# Varying a nanobody against a Cucumis cystatin

The target is a cystatin domain-containing protein from Cucumis, and the binder is a nanobody.

Target sequence: MSSHVTLGAYGPCENSDGEHAKEVAQWAVTEYNIKHRHERPYLYLLSVLKCESQVVAGTNWRLGLKCKDENNIEVNCEAVVWEKRWENFRELTSFIVFYPSSG

Starting nanobody: EVQLVESGGGLVQPGGSLTLSCAASGFTISDHVMAWYRQAPGKKRELVAGIASFGLTNYMDSVKGRFTISRDNAKNSVYLQMNSLRAEDTAVYYCATAIKSGIVVLGDEFDLWGQGTLVTVSS

A model of the two together, with the target as the first chain:
């Protein structure tokens, strides 16, 4: 059986994607803040901890993020963004915030 | 049906260890954030540990260095290794995730919970 590249599998982001991935990460945090501004603490992006991408109609970005909220609590987040760059289209399809518990 | 089932709780002496397991059925955990929560009598349920779909972890401060969360996507399971147990770790432990689509924010947006497994740390 001949080898096939399986479209739609997540893999590590390419090195050439680094600056764009940071832009997508910031967009994701901004979009999260807009959607939840009245219900959740505001988040500030500190760094991208991990980047994966998946070829679809466009690109799905799966990003591990370090953020800080408005109360200086550092949190890890995971964001998934569907992007079609040729259409200037983005959709935040998942955003998850882990708060460390007080002990 | 879609469910999470915890196991591995029990009675243990201070300083002892336990491994909790959470088996998922009806869905695959591969793209889900999974978390362990606990609730002691008279207290609010609190996040103990979480693990992202590609392995980033968070821990409550009081369990850092003692507890380790892990996932095994092939077995569709999540684990909590608990070492150096203390009386204050006594609680019902719950596995949780968000199964419905959309943005999942915090633990109060998790919508799939197990029934819990009791951990009692007592001499």
């Amino acid at each position: 059986m001949s080898s096939h590249v399986t479209l739609g599998a997540y893999g590590p982001c390419e090195n050439s994607d680094g600056e764009h991935a940071k832009e997508v990460a910031q967009w994701a945090v901004t979009e999260y803040n807009i959607k939840h501004r009245h219900e959740r603490p505001y988040l500030y992006l500190l760094s991208v901890l991990k980047c994966e991408s998946q070829v679809v109609a466009g690109t799905n970005w799966r990003l591990g993020l370090k953020c800080k909220d408005e109360n200086n609590i550092e949190v890890n987040c995971e964001a998934v963004v569907w992007e079609k760059r040729w259409e200037n289209f983005r959709e935040l399809t998942s955003f998850i915030v882990f708060y460390p518990s007080s002990g | 049906e879609v469910q999470l089932v915890e196991s591995g709780g029990g009675l243990v002496q201070p300083g002892g260890s336990l491994t909790l397991s959470c088996a998922a059925s009806g869905f695959t955990i591969s793209d889900h954030v999974m978390a362990w929560y606990r609730q002691a009598p008279g207290k609010k349920r609190e996040l103990v540990a979480g693990i992202a779909s590609f392995g980033l972890t968070n821990y409550m401060d009081s369990v850092k260095g003692r507890f380790t969360i892990s996932r095994d996507n092939a077995k569709n399971s999540v684990y909590l290794q608990m070492n150096s147990l203390r009386a204050e770790d006594t609680a019902v432990y719950y596995c949780a995730t968000a199964i419905k689509s959309g943005i999942v924010v915090l633990g109060d947006e998790f919508d799939l919970w197990g029934q819990g497994t009791l951990v009692t740390v007592s001499s």

The site spans a face of the target's sheet, with a charged patch (Lys50, Arg62, Glu78) and a hydrophobic stretch (Phe95 to Phe98), and extends to helical His36 and loop residue Arg40. Numbering runs sequentially along each chain and follows no antibody scheme.

All structures and changes in binding here are computed, not measured. Each design is compared with the template, the best design so far, initially the starting nanobody. Replaced residues always belong to the binder, and their contact partners to the target.

## Ser53Lys + Ile103Met

Ser53 in CDR2 hydrogen-bonds to target Glu78, while Ile103 in CDR3 rests against Lys35, Leu92 and Phe95. Were the binder to take on both replacements, predicted binding would hardly change.

The pose shifts: Lys53 only grazes Glu78, and Met103 meets Thr93 and pairs backbones with Phe95. Gains and losses may cancel.

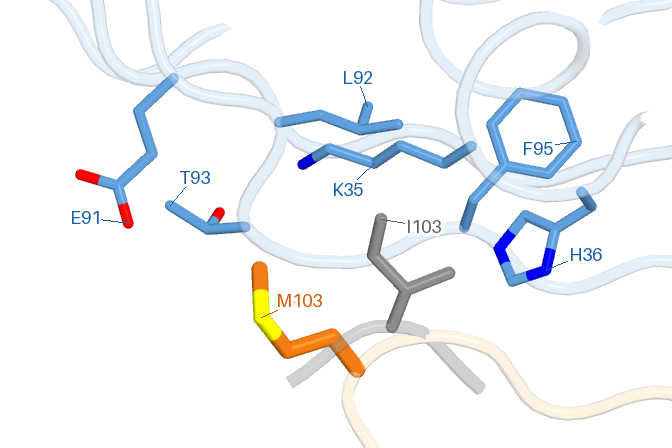
Ile103Met near target Thr93 and Phe95, with the old side chain gray, the new one orange and target residues blue. These views use one predicted model apiece and draw its polar contacts as dashes; the text counts only contacts that most of the models share.

## Leu106Gln + Asp108Trp

In CDR3, Leu106 touches target Val97 and Tyr99, and Asp108 forms a salt bridge with Arg40. Replacing them makes modelled binding essentially no different.

Gln106 hydrogen-bonds to the backbones of Val97 and Tyr99, and Trp108 lies against Arg40, perhaps compensating for the lost bridge.

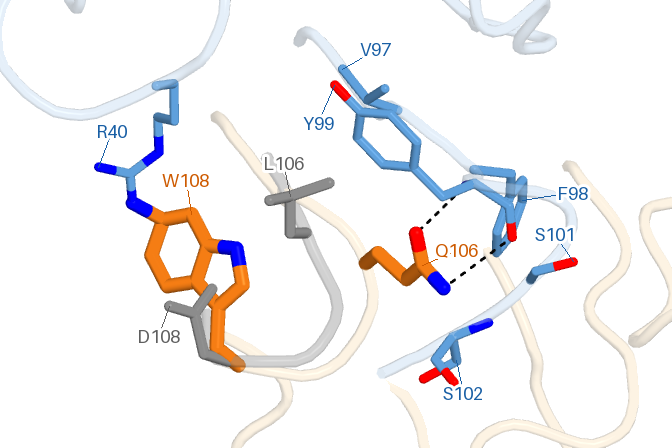
Leu106Gln + Asp108Trp beside target Arg40, Val97 and Tyr99.

## Ser30Trp + Asp108Glu

Ser30 in CDR1 has no steady partner, while Asp108 pairs with target Arg40. Introduced into the binder, these replacements roughly conserve predicted affinity.

Glutamate keeps the negative charge, but the pose is too uncertain to assign contacts.

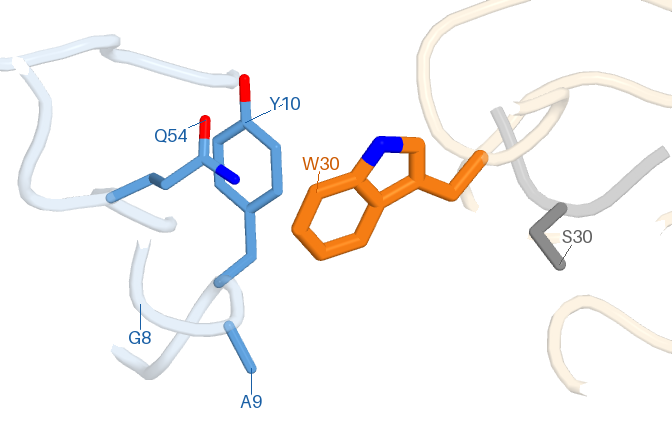
Ser30Trp near target Tyr10 and Gln54.

## Ser30Arg + Tyr59Arg

Neither Ser30 nor CDR2's Tyr59 consistently touches the target. With arginine at both, the binder is expected to bind much as before.

No reliable pose emerges to explain this.

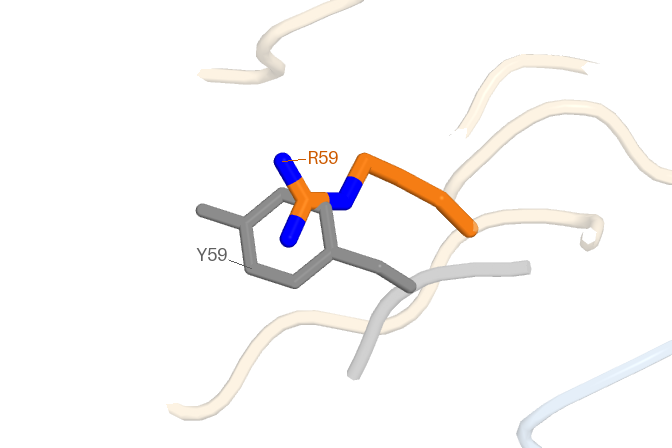
Tyr59Arg, with no target residue close enough to draw.

## Ile103Tyr + Glu109Gln

Ile103 contacts target Lys35, Leu92 and Phe95, and Glu109, also in CDR3, forms a salt bridge with Arg40. The computed interaction is largely undisturbed by their replacement.

Tyr103 settles among His36, Leu92, Ser94 and Phe95, while Gln109 loses steady contact. The binder's Asp108 may suffice to engage Arg40.

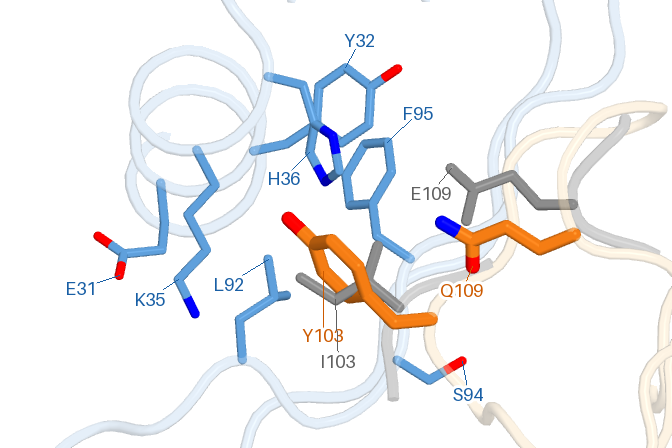
Ile103Tyr + Glu109Gln with target His36, Leu92 and Phe95.

## Phe54Trp + Leu106Val

Phe54 in CDR2 covers target Lys50, Arg62, Leu63, Gly64 and Glu78, and Leu106 touches Val97 and Tyr99. Were both replaced, the prediction would be about the same binding.

Trp54 gives up Glu78 and a backbone hydrogen bond to Lys50, and Val106 keeps only Val97. A larger ring appears to offer little.

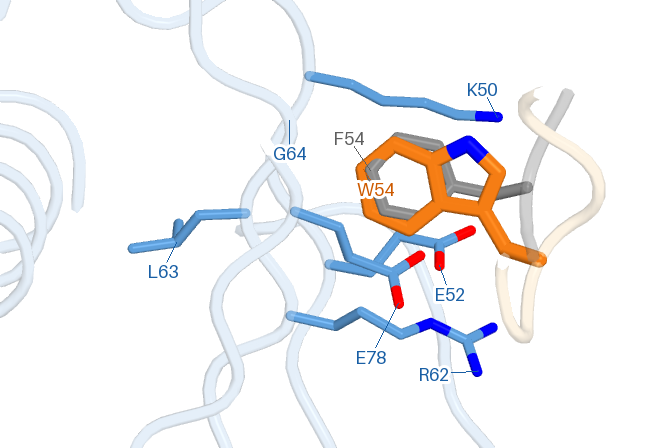
Phe54Trp over target Lys50, Arg62 and Glu78.

## Ser30Asn + Val105Leu

Ser30 lacks a steady contact, and Val105 in CDR3 leans on target Arg40. This pair makes no appreciable difference to predicted binding.

Asn30 brushes Arg62, Leu105 stays on Arg40, and binder Asp61 reaches target Ser101 and Ser102. These additions are probably peripheral.

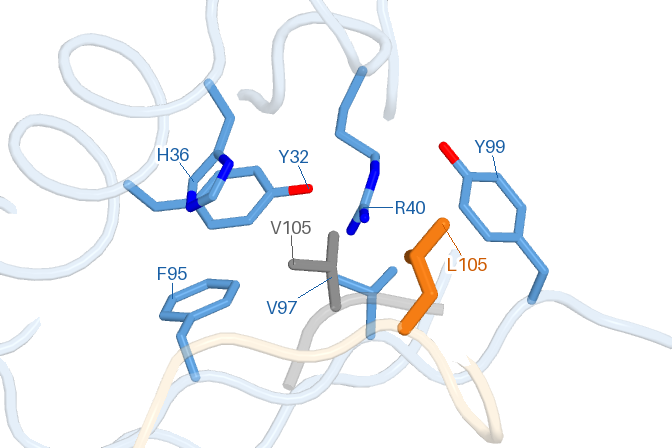
Val105Leu near target His36, Arg40 and Val97.

## Phe54Glu + Asn58Gln

Phe54 covers the charged patch, while Asn58 in CDR2 touches target Phe98 and hydrogen-bonds to its backbone. With these replacements, the binder is predicted to bind less avidly.

The pose is uncertain. Repulsion between Glu54 and target Glu78 is plausible, although Gln58 could also contribute.

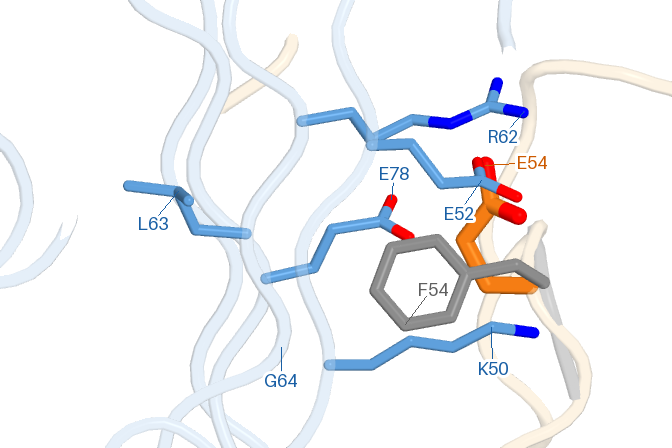
Phe54Glu laid onto the template's pose, near target Lys50, Arg62 and Glu78.

## Gly102Thr + Asp108Arg

Gly102 in CDR3 skims target Thr93 and Ser94, and Asp108 bridges to Arg40. After both replacements, the modelled interaction is about as strong.

Thr102 meets Thr93 and pairs backbones with Phe95, and Arg108 hydrogen-bonds to Arg40's backbone. The Asp108 salt bridge again seems dispensable.

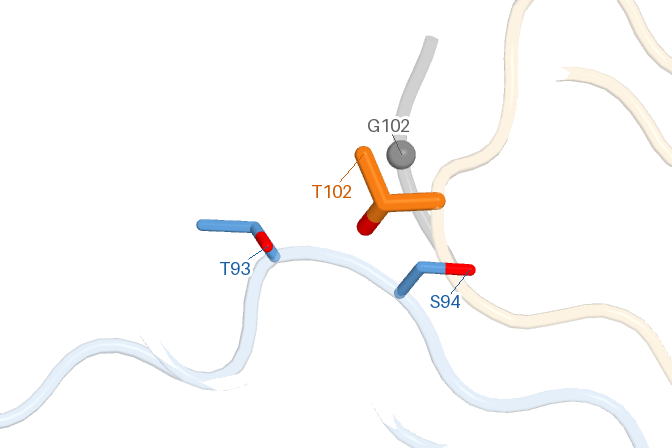
Gly102Thr beside target Thr93 and Ser94.

## Phe54Thr + Ser101Ile

Phe54 lies across the charged patch, whereas the binder's Ser101, in CDR3, has no steady partner. Due to this pair, the predicted interaction is greatly reinforced, and the design becomes the template.

Thr54 still touches Lys50 and Arg62 and adds side-chain and backbone hydrogen bonds to Glu78. Binder Ser53 loses its side-chain bond there but gains Arg62. A small hydroxyl-bearing residue may suit this polar patch better than a ring. Ile101 makes no steady contact, yet cannot be ruled out as a contributor.

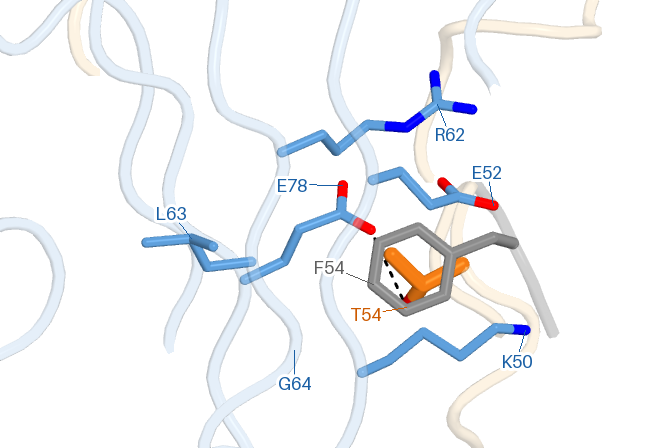
Phe54Thr among target Lys50, Arg62 and Glu78.

## Ser30Thr + Ser53Asp

Ser30 now grazes target Arg62, while Ser53 rests on it and bonds through its backbone to Glu78. Were the binder to take on this pair, the result would be a large predicted loss of binding.

There is no dependable pose. Since position 30 tolerates other residues, a negative charge beside Glu78 is the likelier cause.

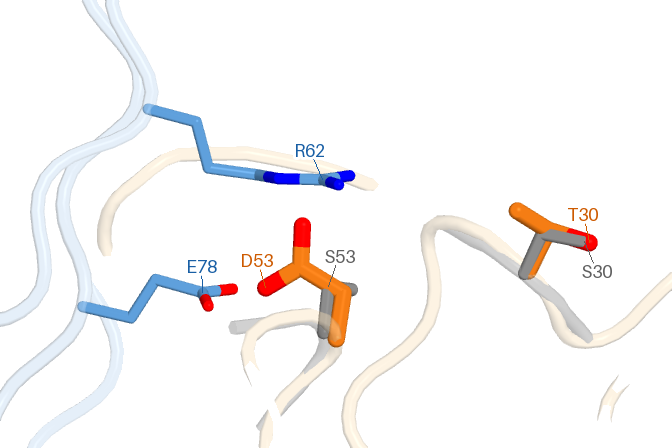
Ser30Thr + Ser53Asp laid onto the template's pose, near target Arg62 and Glu78.

## Asn58Ile + Leu106Trp

In this template, Asn58 touches target Phe98 and hydrogen-bonds to Tyr99's backbone, and Leu106 rests on Arg40. Replacing them makes computed binding weaker.

Ile58 keeps Phe98 without the hydrogen bond, and Trp106 spreads over Arg40, Val97 and Tyr99. The contacts do not clearly explain the loss.

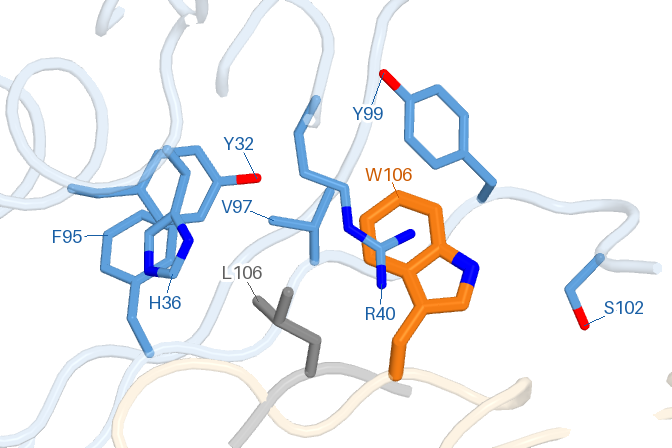
Leu106Trp beside target Arg40, Val97 and Tyr99.

## Asp31Tyr + Gly102Tyr

Asp31 in CDR1 forms a salt bridge with target Arg62, and Gly102 skims Thr93. Introduced together, the tyrosines severely compromise predicted affinity.

The pose is unresolved. Removing the bridge, crowding the target's strand at binder position 102, or both could be responsible.

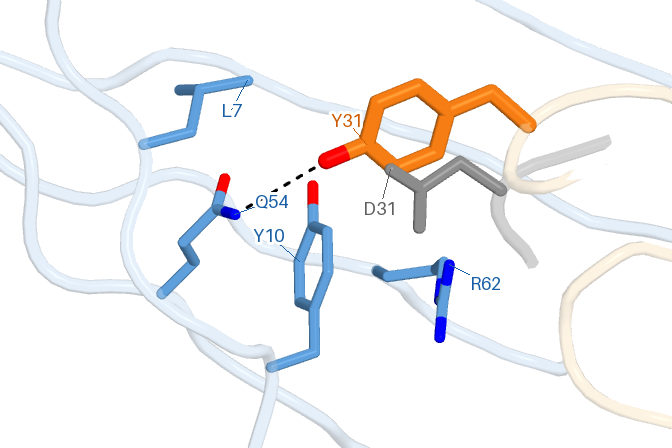
Asp31Tyr near target Tyr10 and Arg62.

## Ala52Gly + Val104Leu

Ala52 in CDR2 sits against target Glu78 and Phe98, while Val104 in CDR3 lightly touches His36, Ser94 and Phe95. With these replacements, the binder is expected to bind more avidly, and this becomes the template.

Gly52 nearly loses contact, but Leu104 meets Ile96 and pairs backbones with Phe95 and Val97. Binder Ser53 regains its side-chain bond to Glu78. Both loops may be seated better.

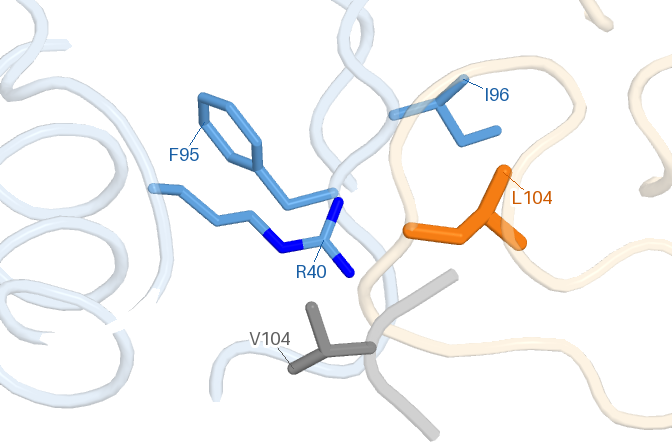
Val104Leu near target Phe95 and Ile96, with the old binder laid onto the new pose.

## Gly52Leu + Asn58Thr

Gly52 scarcely reaches target Glu78 and Phe98, and Asn58 contacts Phe98 and Tyr99's backbone. Due to this pair, the modelled interaction is reinforced, and the design becomes the template.

Leu52 nestles against Cys77, Glu78, Ile96 and Phe98, plausibly filling vacant space. Thr58 keeps Phe98 without the Tyr99 hydrogen bond, so that bond appears inessential.

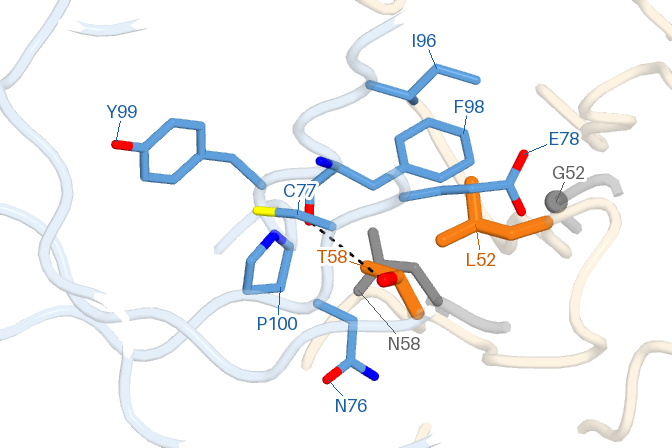
Gly52Leu + Asn58Thr beside target Glu78, Ile96 and Phe98.

## Ala98Lys + Gly107Arg

Neither Ala98 nor Gly107, both in CDR3, steadily touches the target. Were both replaced, predicted binding would stay about level.

Neither new side chain finds a partner, which may be why the added charges matter little.

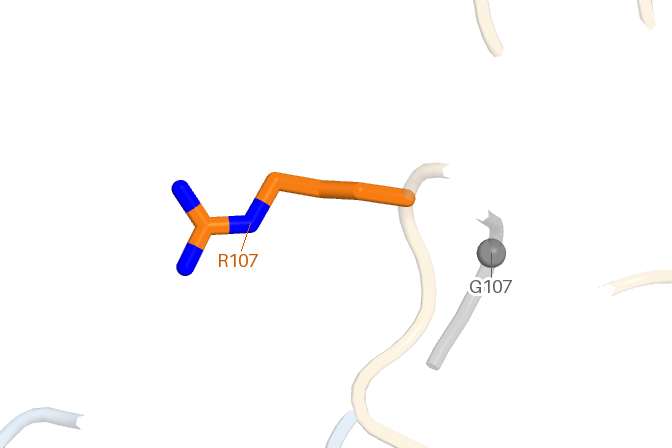
Gly107Arg, with no target residue near enough to show.

## Ala98Lys + Leu104Val

Ala98 has no steady partner, while Leu104 now touches target His36 and pairs backbones with Phe95. These replacements make computed binding scarcely different.

Lys98 stays unengaged, and Val104 touches Ile96 and pairs with Phe95 and Val97. Backbone pairing may matter more here than the choice between leucine and valine.

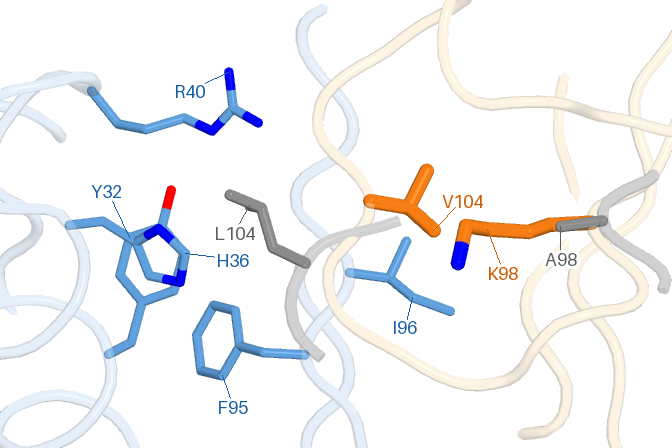
Ala98Lys + Leu104Val with target His36, Phe95 and Ile96.

## Thr54Ser + Gly102Asp

Thr54 contacts target Lys50, Arg62 and Gly64 and hydrogen-bonds to Glu78, while Gly102's backbone bonds to Ser94. Introduced into the binder, this pair lowers predicted affinity.

Ser54 makes backbone bonds to Lys50 and Glu78, but loses the side-chain bond and packs only against Lys50. Asp102 pairs backbones with Phe95. Threonine's methyl group may add packing and orient its hydroxyl, though aspartate could share the blame.

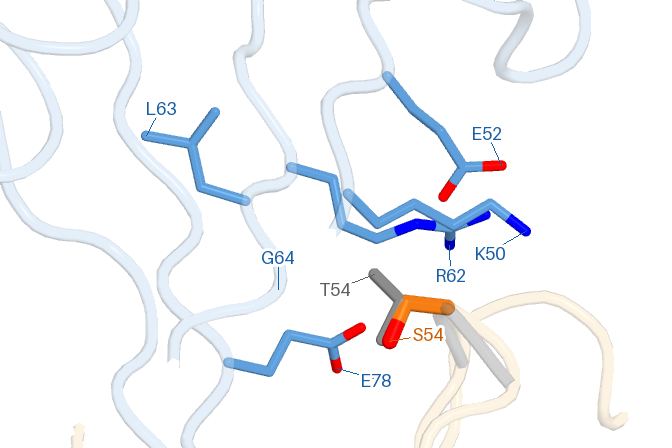
Thr54Ser among target Lys50, Arg62 and Glu78.

## What this target wants from a binder

The best design carries Ala52Leu + Phe54Thr + Asn58Thr + Ser101Ile + Val104Leu. Its predicted binding is far better than the start's, with moderate confidence in the modelled interface.

Final sequence: EVQLVESGGGLVQPGGSLTLSCAASGFTISDHVMAWYRQAPGKKRELVAGILSTGLTTYMDSVKGRFTISRDNAKNSVYLQMNSLRAEDTAVYYCATAIKIGILVLGDEFDLWGQGTLVTVSS

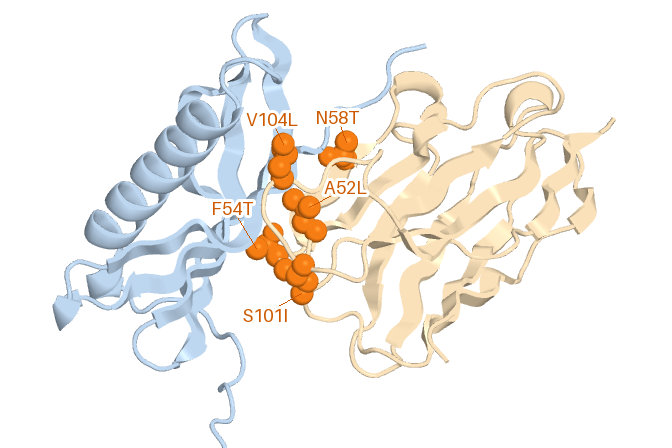
The final complex, with the target pale blue, the binder pale orange and side chains that differ from the start as orange spheres.

Because replacements come in pairs, preferences at single positions remain inferences. At the charged patch, the predictions favor an acidic binder Asp31 facing target Arg62, and small polar Ser53 and Thr54 beside target Glu78. Around target Ile96 and Phe98, they favor hydrophobic cover from binder Val33, Leu47, Leu52 and Phe110, with compact Thr58 alongside. In CDR3, they favor an aliphatic residue at 104 whose backbone pairs with target Phe95, while positions 103, 105, 108 and 109 accept alternatives.

The predictions disfavor designs with acidic residues at binder positions 53, 54 or 102, tyrosines at 31 and 102 together, or Ile58 combined with bulky Trp106.